Q: What chemical problem does this site pose for a binder?

A: The target is a PD(D/E)XK endonuclease domain-containing protein, and the site is a largely helical surface that mixes aliphatic and aromatic side chains with charged ones. A 66-residue minibinder has to cover nonpolar surface without stranding polar groups away from water. All structures and binding effects here are predictions from modelled interfaces, not measurements.

Q: These are the starting sequences.

Target: MNEFDKLNLSVNKKQGNLGVARAIYEYTKMGYTVLVPLSDSDKYDLVIDDGVMLKRVQVKTSRCKAKSYKSYTKTGYQVNLSTKGGNSTINTIRCREKSDYDILFVLLETGDCWSIPTEALGEAKHSIIVGATGPNAKYTEYKICKGYALTLES

Binder: RPEDPEEVARRLVDLLRRSLRRLSGALAELLIEIVLADPPSDPEVRREFRKVLRRFERVRRRRRRR

Here is the predicted structure of the unmutated complex.
């Protein structure tokens, strides 16, 4: 059972809300003050405050596993860096720009999450792989959860 | 850098207490569910959380009025 299914949520709508709620939880646990914008933005979802500076956080979730090959199993998840926007066209897509946010928070269906500074994303515009293992794995130093998930069992 | 589940619950309850009417209904509900999943044991925090739950219900009822 993956993290998104444990909370009996509709995958699309509640998956995004789960990501934001998880980010609030994790940054609160790290000691940040978390600020939630009253107006929506297509560039970031939250702001965190360490008492010295504010950082803009974009939240992404993924259940899209990386491709597997016949004799080699690729690990990790594809995380889409694009955002949907615009009311003039259906599914208007906007790719990541370096100035959009300071941190990318990622929640995978495994329950693991990462806090990745935008500098570490470099020139990535469309997607990244998160949660891979092996010598070519990226972002491993930014992992903040080892499969921990809040249980709604009672 | 608090990793203590009890302290995290305290901070989430405080966030809810201070901001319930300003949070979106969906986000407030998810945060409440997070606290319910690992509820605080401190009686004072539990009392404050019960107040939050009552206030959340009143906010929901007012939104449903004509």
């Amino acid at each position: 059972m993956n993290e998104f299914d444990k909370l009996n949520l509709s995958v699309n709508k509640k998956q995004g809300n789960l990501g934001v709620a998880r980010a609030i939880y994790e940054y609160t646990k790290m000691g940040y003050t978390v600020l939630v914008p009253l107006s929506d933005s297509d560039k970031y979802d939250l702001v965190i405050d360490d008492g010295v500076m504010l950082k803009r956080v974009q939240v992404k979730t993924s259940r899209c596993k990386a491709k597997s090959y016949k004799s080699y199993t690729k690990t990790g998840y594809q995380v889409n860096l694009s955002t949907k926007g615009g009311n003039s066209t259906i599914n208007t897509i906007r790719c990541r720009e370096k100035s959009d946010y300071d941190i990318l928070f990622v929640l995978l269906e495994t329950g693991d999450c990462w806090s990745i500074p935008t500098e570490a994303l470099g020139e990535a515009k469309h997607s990244i792989i998160v949660g891979a293992t092996g010598p070519n794995a990226k972002y491993t130093e930014y992992k903040i959860c080892k499969g921990y998930a809040l249980t709604l069992e009672s | 850098r608090p990793e203590d589940p009890e302290e995290v619950a305290r901070r989430l309850v405080d966030l809810l207490r201070r901001s319930l009417r300003r949070l979106s209904g969906a986000l407030a509900e998810l945060l409440i569910e997070i606290v319910l999943a690992d509820p605080p044991s401190d009686p004072e925090v539990r009392r404050e959380f019960r107040k939050v739950l009552r206030r959340f219900e009143r906010v929901r009822r007012r939104r449903r009025r004509r």

Each mutant is compared with the template, the best design so far. How does Pro2His/Leu12Tyr fare?

A: It scores below the template. Histidine replaces a rigid proline in the binder's opening loop, and tyrosine puts a polar-tipped ring in helix 1. Neither the starting design nor this mutant docks in a reliable position, so contacts cannot explain the drop.

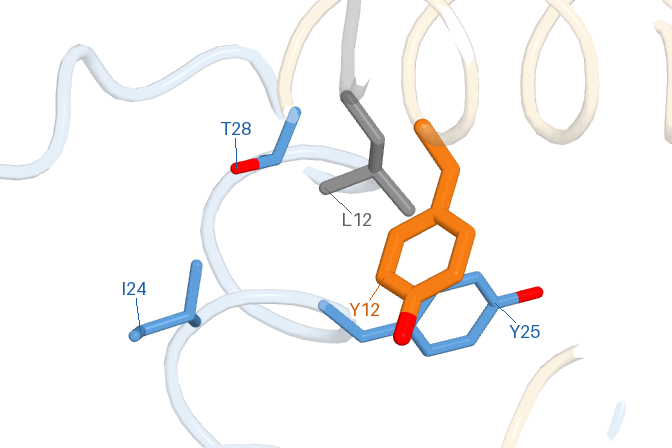
Leu12Tyr is shown with the old side chain in gray, the new one in orange, and target Ile24, Tyr25 and Thr28 in blue. Only one of the repeated predictions is pictured each time, with dashes for its possible hydrogen bonds; a bond that most other predictions lack is treated as absent in the text.

Q: What about Leu12Trp?

A: It is expected to be a weaker binder, and its placement is also uncertain. Both aromatic replacements appear in poorer mutants, which hints that binder position 12 suits leucine better than a bulky ring, though only tryptophan is tried alone.

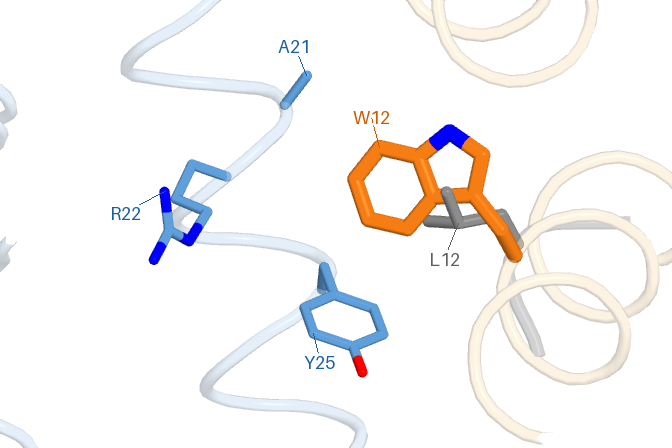
Leu12Trp is shown by target Ala21, Arg22 and Tyr25, with the old binder overlaid on the new pose.

Q: And Val8Leu?

A: The predicted effect is negative. Leucine is longer than valine and generally suits a helix better, but this change in helix 1 yields no dependable binding mode to interpret.

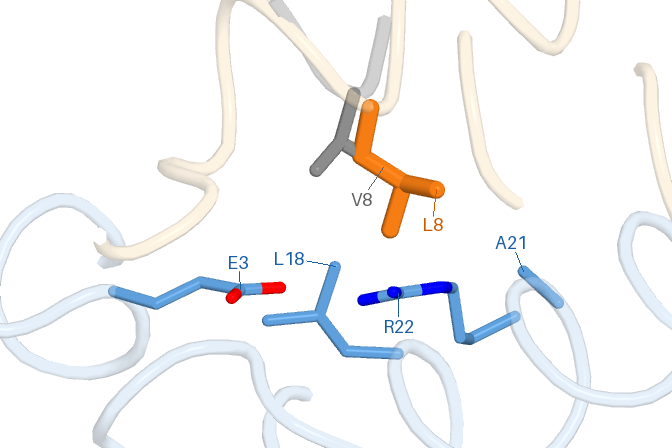
Val8Leu is shown by target Glu3, Leu18, Ala21 and Arg22, with the old binder overlaid on the new pose.

Q: What does Leu31Tyr do?

A: This mutant falls below the template in score. A flat ring and a hydroxyl replace a branched aliphatic group in helix 2, and the docking stays too uncertain to say which matters.

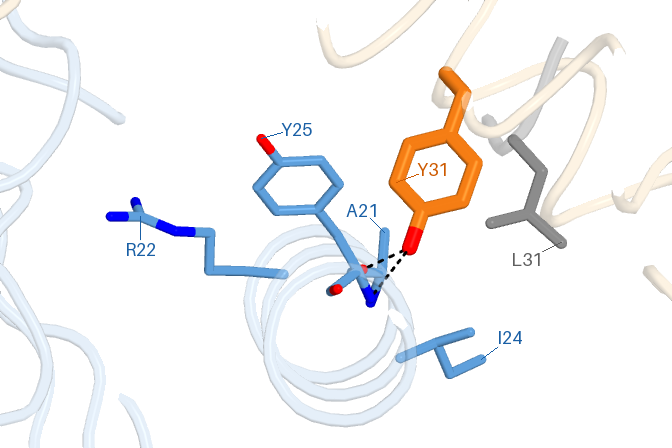
Leu31Tyr is shown by target Ala21, Arg22, Ile24 and Tyr25.

Q: How about Leu15Glu?

A: A weaker binder is expected. Putting a charge in place of a nonpolar helix 1 residue could harm either the fold or an interface, but the pose remains unresolved.

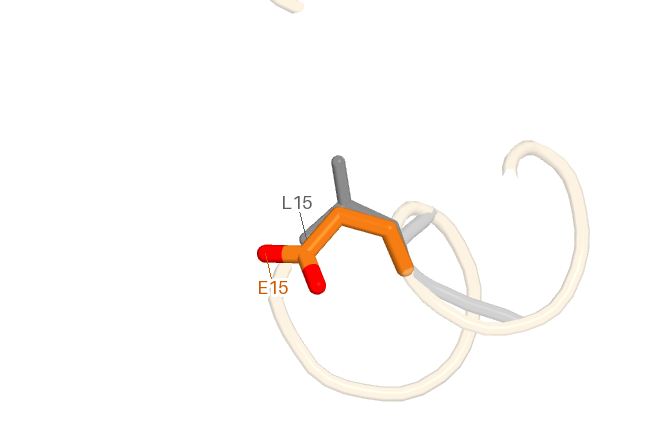
Leu15Glu is shown with the old binder overlaid on the new pose and no target residue close enough to draw.

Q: What happens with Pro2Phe?

A: Its predicted effect is negative. The opening loop gains a backbone NH and a large hydrophobic ring, yet the binder still finds no settled position.

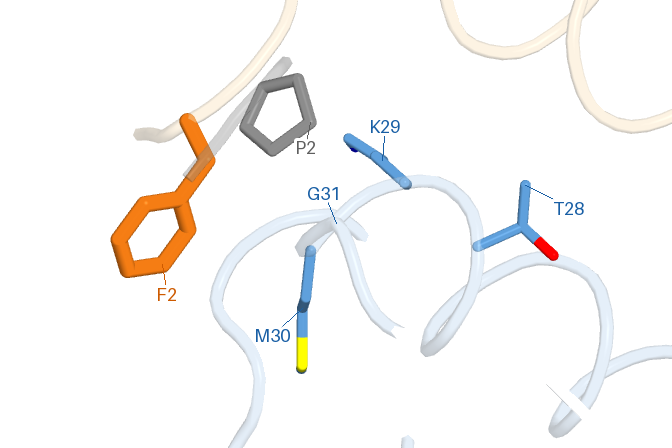
Pro2Phe is shown by target Thr28, Lys29, Met30 and Gly31.

Q: And Arg1His/Arg11Glu?

A: The pair scores below the template. It makes the binder less positive, at the terminus and in helix 1, but there are no trustworthy contacts to link that to the result.

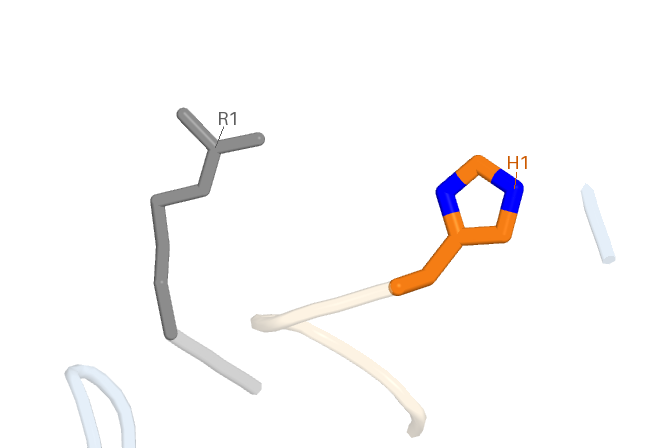
Arg1His is shown with the old binder overlaid on the new pose and no target residue close enough to draw.

Q: What about Arg11Gln/Leu31Ile?

A: This too is expected to be a weaker binder. Helix 1 loses a charge and helix 2 gains a beta-branched side chain. With the docking still uncertain, neither can be singled out.

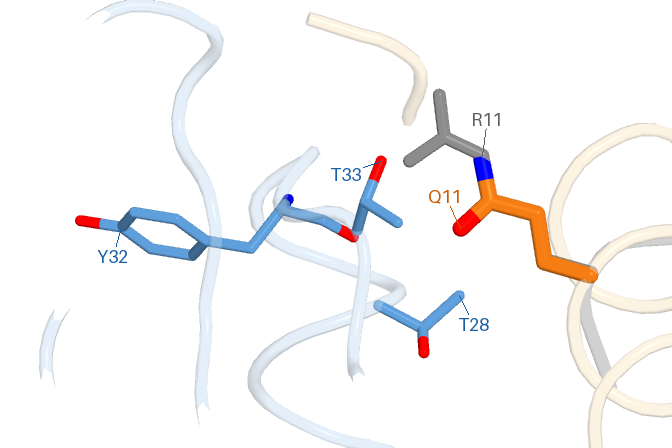
Arg11Gln is shown by target Thr28, Tyr32 and Thr33, with the old binder overlaid on the new pose.

Q: How does Leu15Phe/Leu27Ile fare?

A: It scores far above the template and replaces it. Where the leucines had no reliable partners, there is now a well-defined interface. Binder Phe15, in helix 1, lies against target Ile24, Val34 and Val36, a hydrophobic patch suited to a broad ring. Binder Ile27, in helix 2, fits against target Asn17, Val20 and Ala21. Together they plausibly anchor both helices, though their separate contributions are unknown.

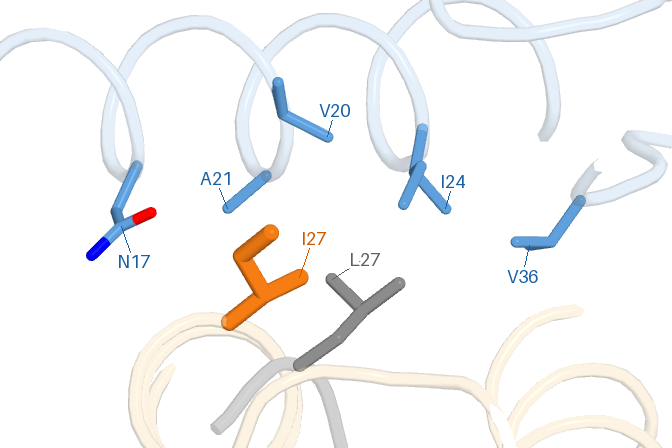
Leu27Ile is shown by target Asn17, Val20, Ala21, Ile24 and Val36.

Q: What does Pro2Ile/Asp38Glu do?

A: The predicted effect is strongly positive, and both mutations are carried forward. Binder Pro2 rests only against target Gly31. Ile2 keeps that contact, adds packing against target Lys29 and forms a backbone-to-backbone hydrogen bond with it. Proline lacks an amide hydrogen, so replacing it may help the loop pair up, but the earlier histidine and phenylalanine mutants show that this does not guarantee a gain.

At binder position 38, in helix 2, neither acid makes a lasting target contact at this stage. The visible change is at Ile2, but the pairing leaves the credit open.

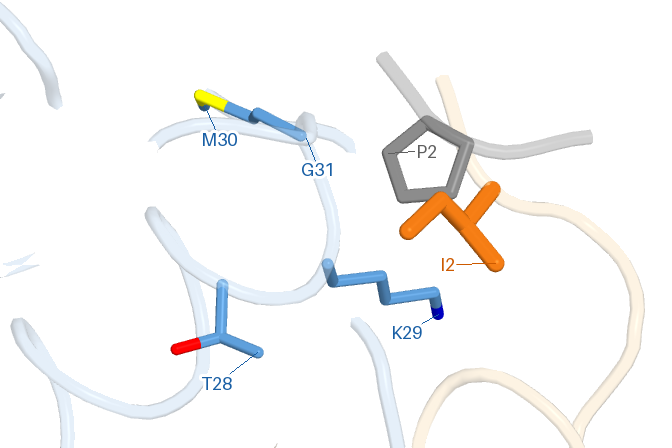
Pro2Ile is shown by target Thr28, Lys29, Met30 and Gly31.

Q: And Leu23Gly/Phe49Val?

A: A much weaker binder is expected, and the well-defined pose is lost. Binder Leu23, in the loop between helices 1 and 2, only grazes target Val36, while Phe49 in helix 3 has no stable target contact. Such slight contact hardly explains the loss. Shrinking both hydrophobic residues may instead loosen the binder's own fold.

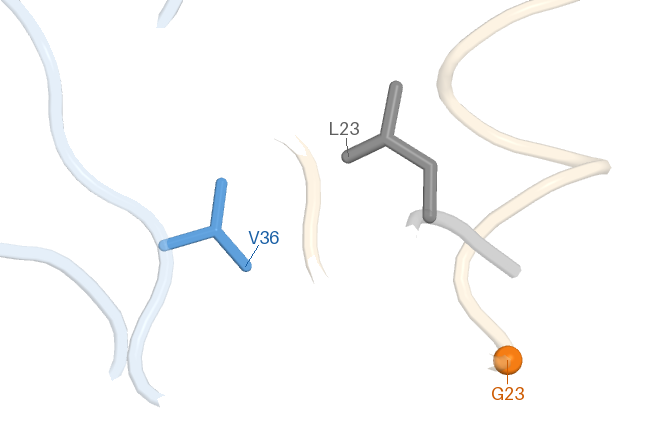
Leu23Gly is shown by target Val36, with the mutant overlaid on the earlier design's pose.

Q: What about Ala26Glu?

A: It scores below the template. In helix 2, binder Ala26 touches target Asn17. Glu26 reaches further, contacting target Lys13 and Asn17 and hydrogen bonding to Asn17 and the backbone of Lys14. Elsewhere, binder Leu31 gains contact with target Tyr25, and binder Ile34 with target Ala21 and Arg22, while binder Leu30 loses target Ala21. The added contacts do not explain the drop; perhaps stripping water from the carboxylate costs more than its hydrogen bonds return.

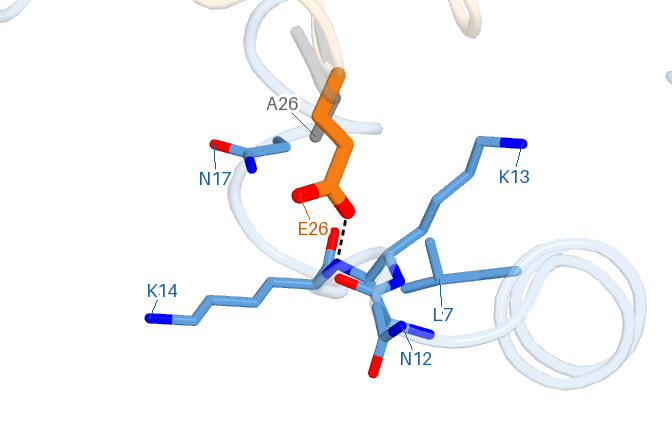
Ala26Glu is shown by target Leu7, Asn12, Lys13, Lys14 and Asn17.

Q: How does Pro39Leu do?

A: It is expected to be a stronger binder and becomes the template. Binder Pro39, in the loop after helix 2, has no persistent partner, whereas Leu39 nestles against target Tyr25 and Tyr148. Covering these rings with a branched nonpolar side chain is a likely source of the gain.

The binder also shifts. Its Pro5 meets target Tyr148, its Leu31 meets Tyr25 and its Ile34 meets Ala21, while its Ala26 and Leu30 draw away from target Asn17 and Ala21, respectively.

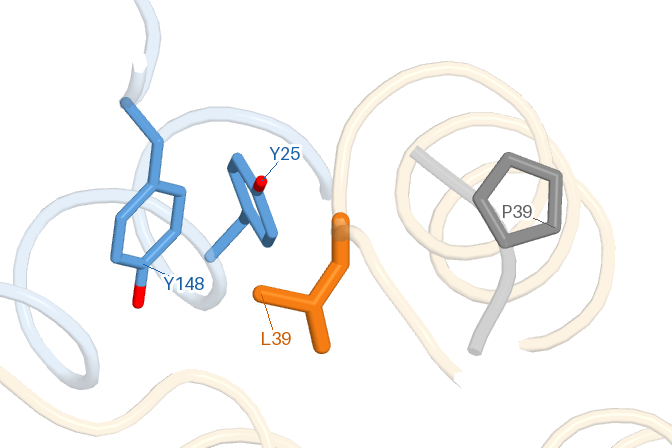
Pro39Leu is shown by target Tyr25 and Tyr148, with the old binder overlaid on the new pose.

Q: What happens with Leu31Phe/Leu39Phe?

A: The predicted effect is strongly negative. Binder Leu31 sits against target Ala21, Ile24 and Tyr25; Phe31 keeps the latter two but loses Ala21. Phe39 holds neither of the tyrosines that Leu39 covers.

The pose moves, bringing binder Leu23, Leu30 and Glu38 against target Val36, Leu9 and Tyr25, respectively. However, binder Pro5 leaves target Tyr148, and a salt bridge that the template now has, from binder Glu38 to target Arg22, breaks. The rigid rings probably fit less well than leucine, though either could be responsible.

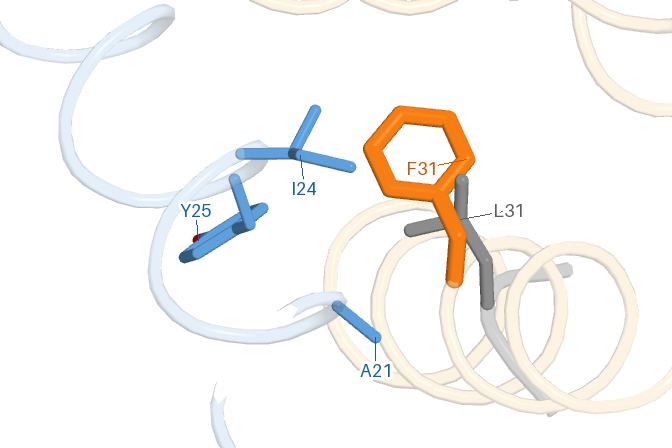
Leu31Phe is shown by target Ala21, Ile24 and Tyr25, with the old binder overlaid on the new pose.

Q: And Glu38Arg?

A: This mutant scores far below the template. Binder Glu38 pairs with target Arg22, despite lying near the like charge of target Glu26. Arg38 gives up that salt bridge and leans on target Tyr25 and Tyr148. Binder Pro5 and Leu39 both lose Tyr148, and binder Arg1 loses its backbone hydrogen bond to target Met30. The charge reversal thus seems costly twice over, removing an ion pair and intruding on the packing around the tyrosines.

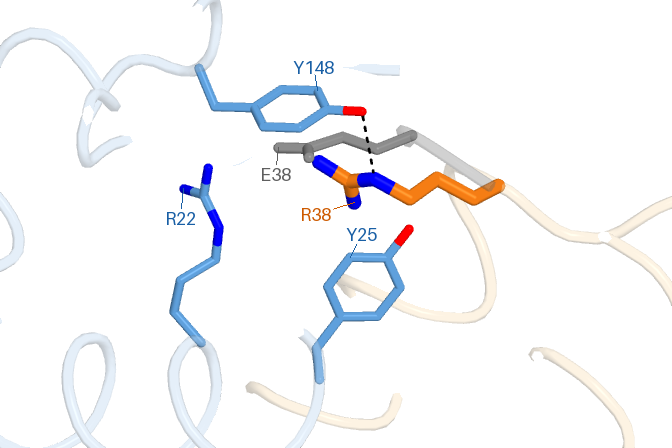
Glu38Arg is shown by target Arg22, Tyr25 and Tyr148.

Q: What about Leu30Phe/Lys51Arg?

A: It is expected to be a weaker binder. In helix 2, binder Leu30 contacts target Asn17 and Leu18, and Phe30 adds Lys13 and Ala21. Binder position 51, in helix 3, has no regular target partner in either form.

The binder repositions, gaining contacts from its Arg11, Ala26 and Ile34 to target Thr28, Asn17 and Leu150, respectively. It loses the hydrogen bond from its Arg1 to target Met30, along with the packing of its Pro5 on Tyr148 and its Leu31 on Tyr25. The larger ring may gain locally at the expense of the overall fit, although it is not tested alone.

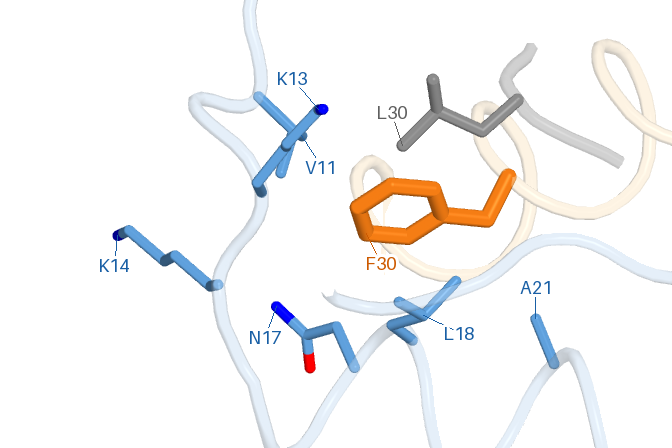
Leu30Phe is shown by target Lys13, Asn17, Leu18 and Ala21, with the old binder overlaid on the new pose.

Q: How does Pro5Glu/Leu39Met fare?

A: Its predicted effect is negative. Binder Pro5, early in helix 1, touches target Tyr148, and Leu39 touches both Tyr25 and Tyr148. Neither Glu5 nor Met39 maintains a target contact, although binder Glu38 now rests on Tyr25. A charged side chain and a more flexible one apparently cover these rings less well.

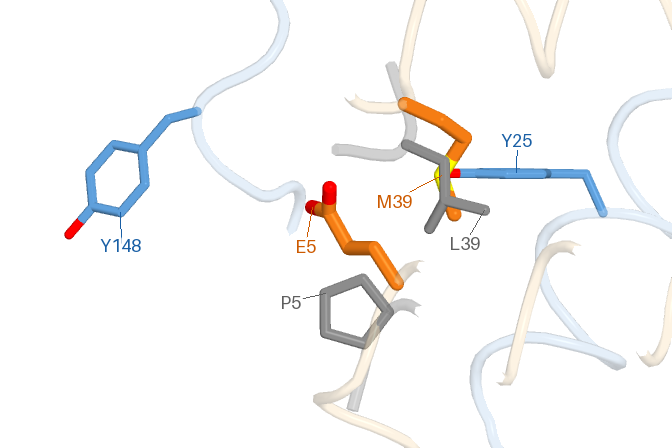
Pro5Glu/Leu39Met is shown by target Tyr25 and Tyr148.

Q: And Ser24Lys/Ala26Glu?

A: It scores about level with the template, which is retained. Binder Ser24, in the loop before helix 2, has no steady partner, and Lys24 merely brushes target Asn17. Where Ala26 only skims Asn17, Glu26 again contacts target Lys13 and Asn17 and hydrogen bonds to Asn17 and the Lys14 backbone. Binder Arg1 gains a hydrogen bond to the backbone of target Cys145, and binder Glu38 meets target Tyr25. These additions bring no net predicted benefit. Lys24 might offset a cost of Glu26, but the template has also changed since Ala26Glu alone.

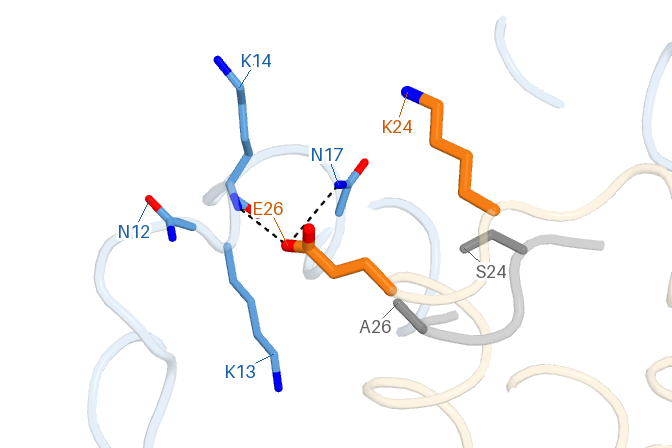
Ser24Lys/Ala26Glu is shown by target Asn12, Lys13, Lys14 and Asn17.

Q: Which design is best overall?

A: The one carrying Pro2Ile/Leu15Phe/Leu27Ile/Asp38Glu/Pro39Leu. It is expected to be a much stronger binder than the start, and its interface is predicted with confidence.

Final binder: RIEDPEEVARRLVDFLRRSLRRLSGAIAELLIEIVLAELPSDPEVRREFRKVLRRFERVRRRRRRR

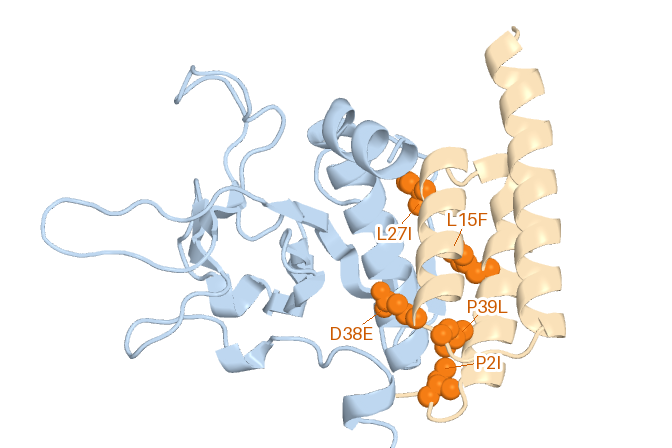
The final complex has the target in pale blue and the binder in pale orange, with side chains that differ from the start as orange spheres.

Q: What does this target want from a binder?

A: The predictions favor a fitted hydrophobic face. It has an aromatic ring at binder position 15 against target Ile24, Val34 and Val36, and branched aliphatic residues at binder positions 12, 27, 30, 31 and 34 along the target helix from Asn17 to Thr28. Binder Leu39 covers target Tyr25 and Tyr148, with binder Pro5 and Pro40 also on Tyr148. Polar support comes from an acid at binder position 38 facing target Arg22, and from backbone hydrogen bonds between the binder's first two residues and target Met30 and Lys29.

The predictions argue against arginine at binder position 38 and, less firmly, against aromatic rings at 12, 30, 31 and 39 or shrinking Leu23 and Phe49 together. Extra hydrogen bonds from binder position 26 bring no predicted gain.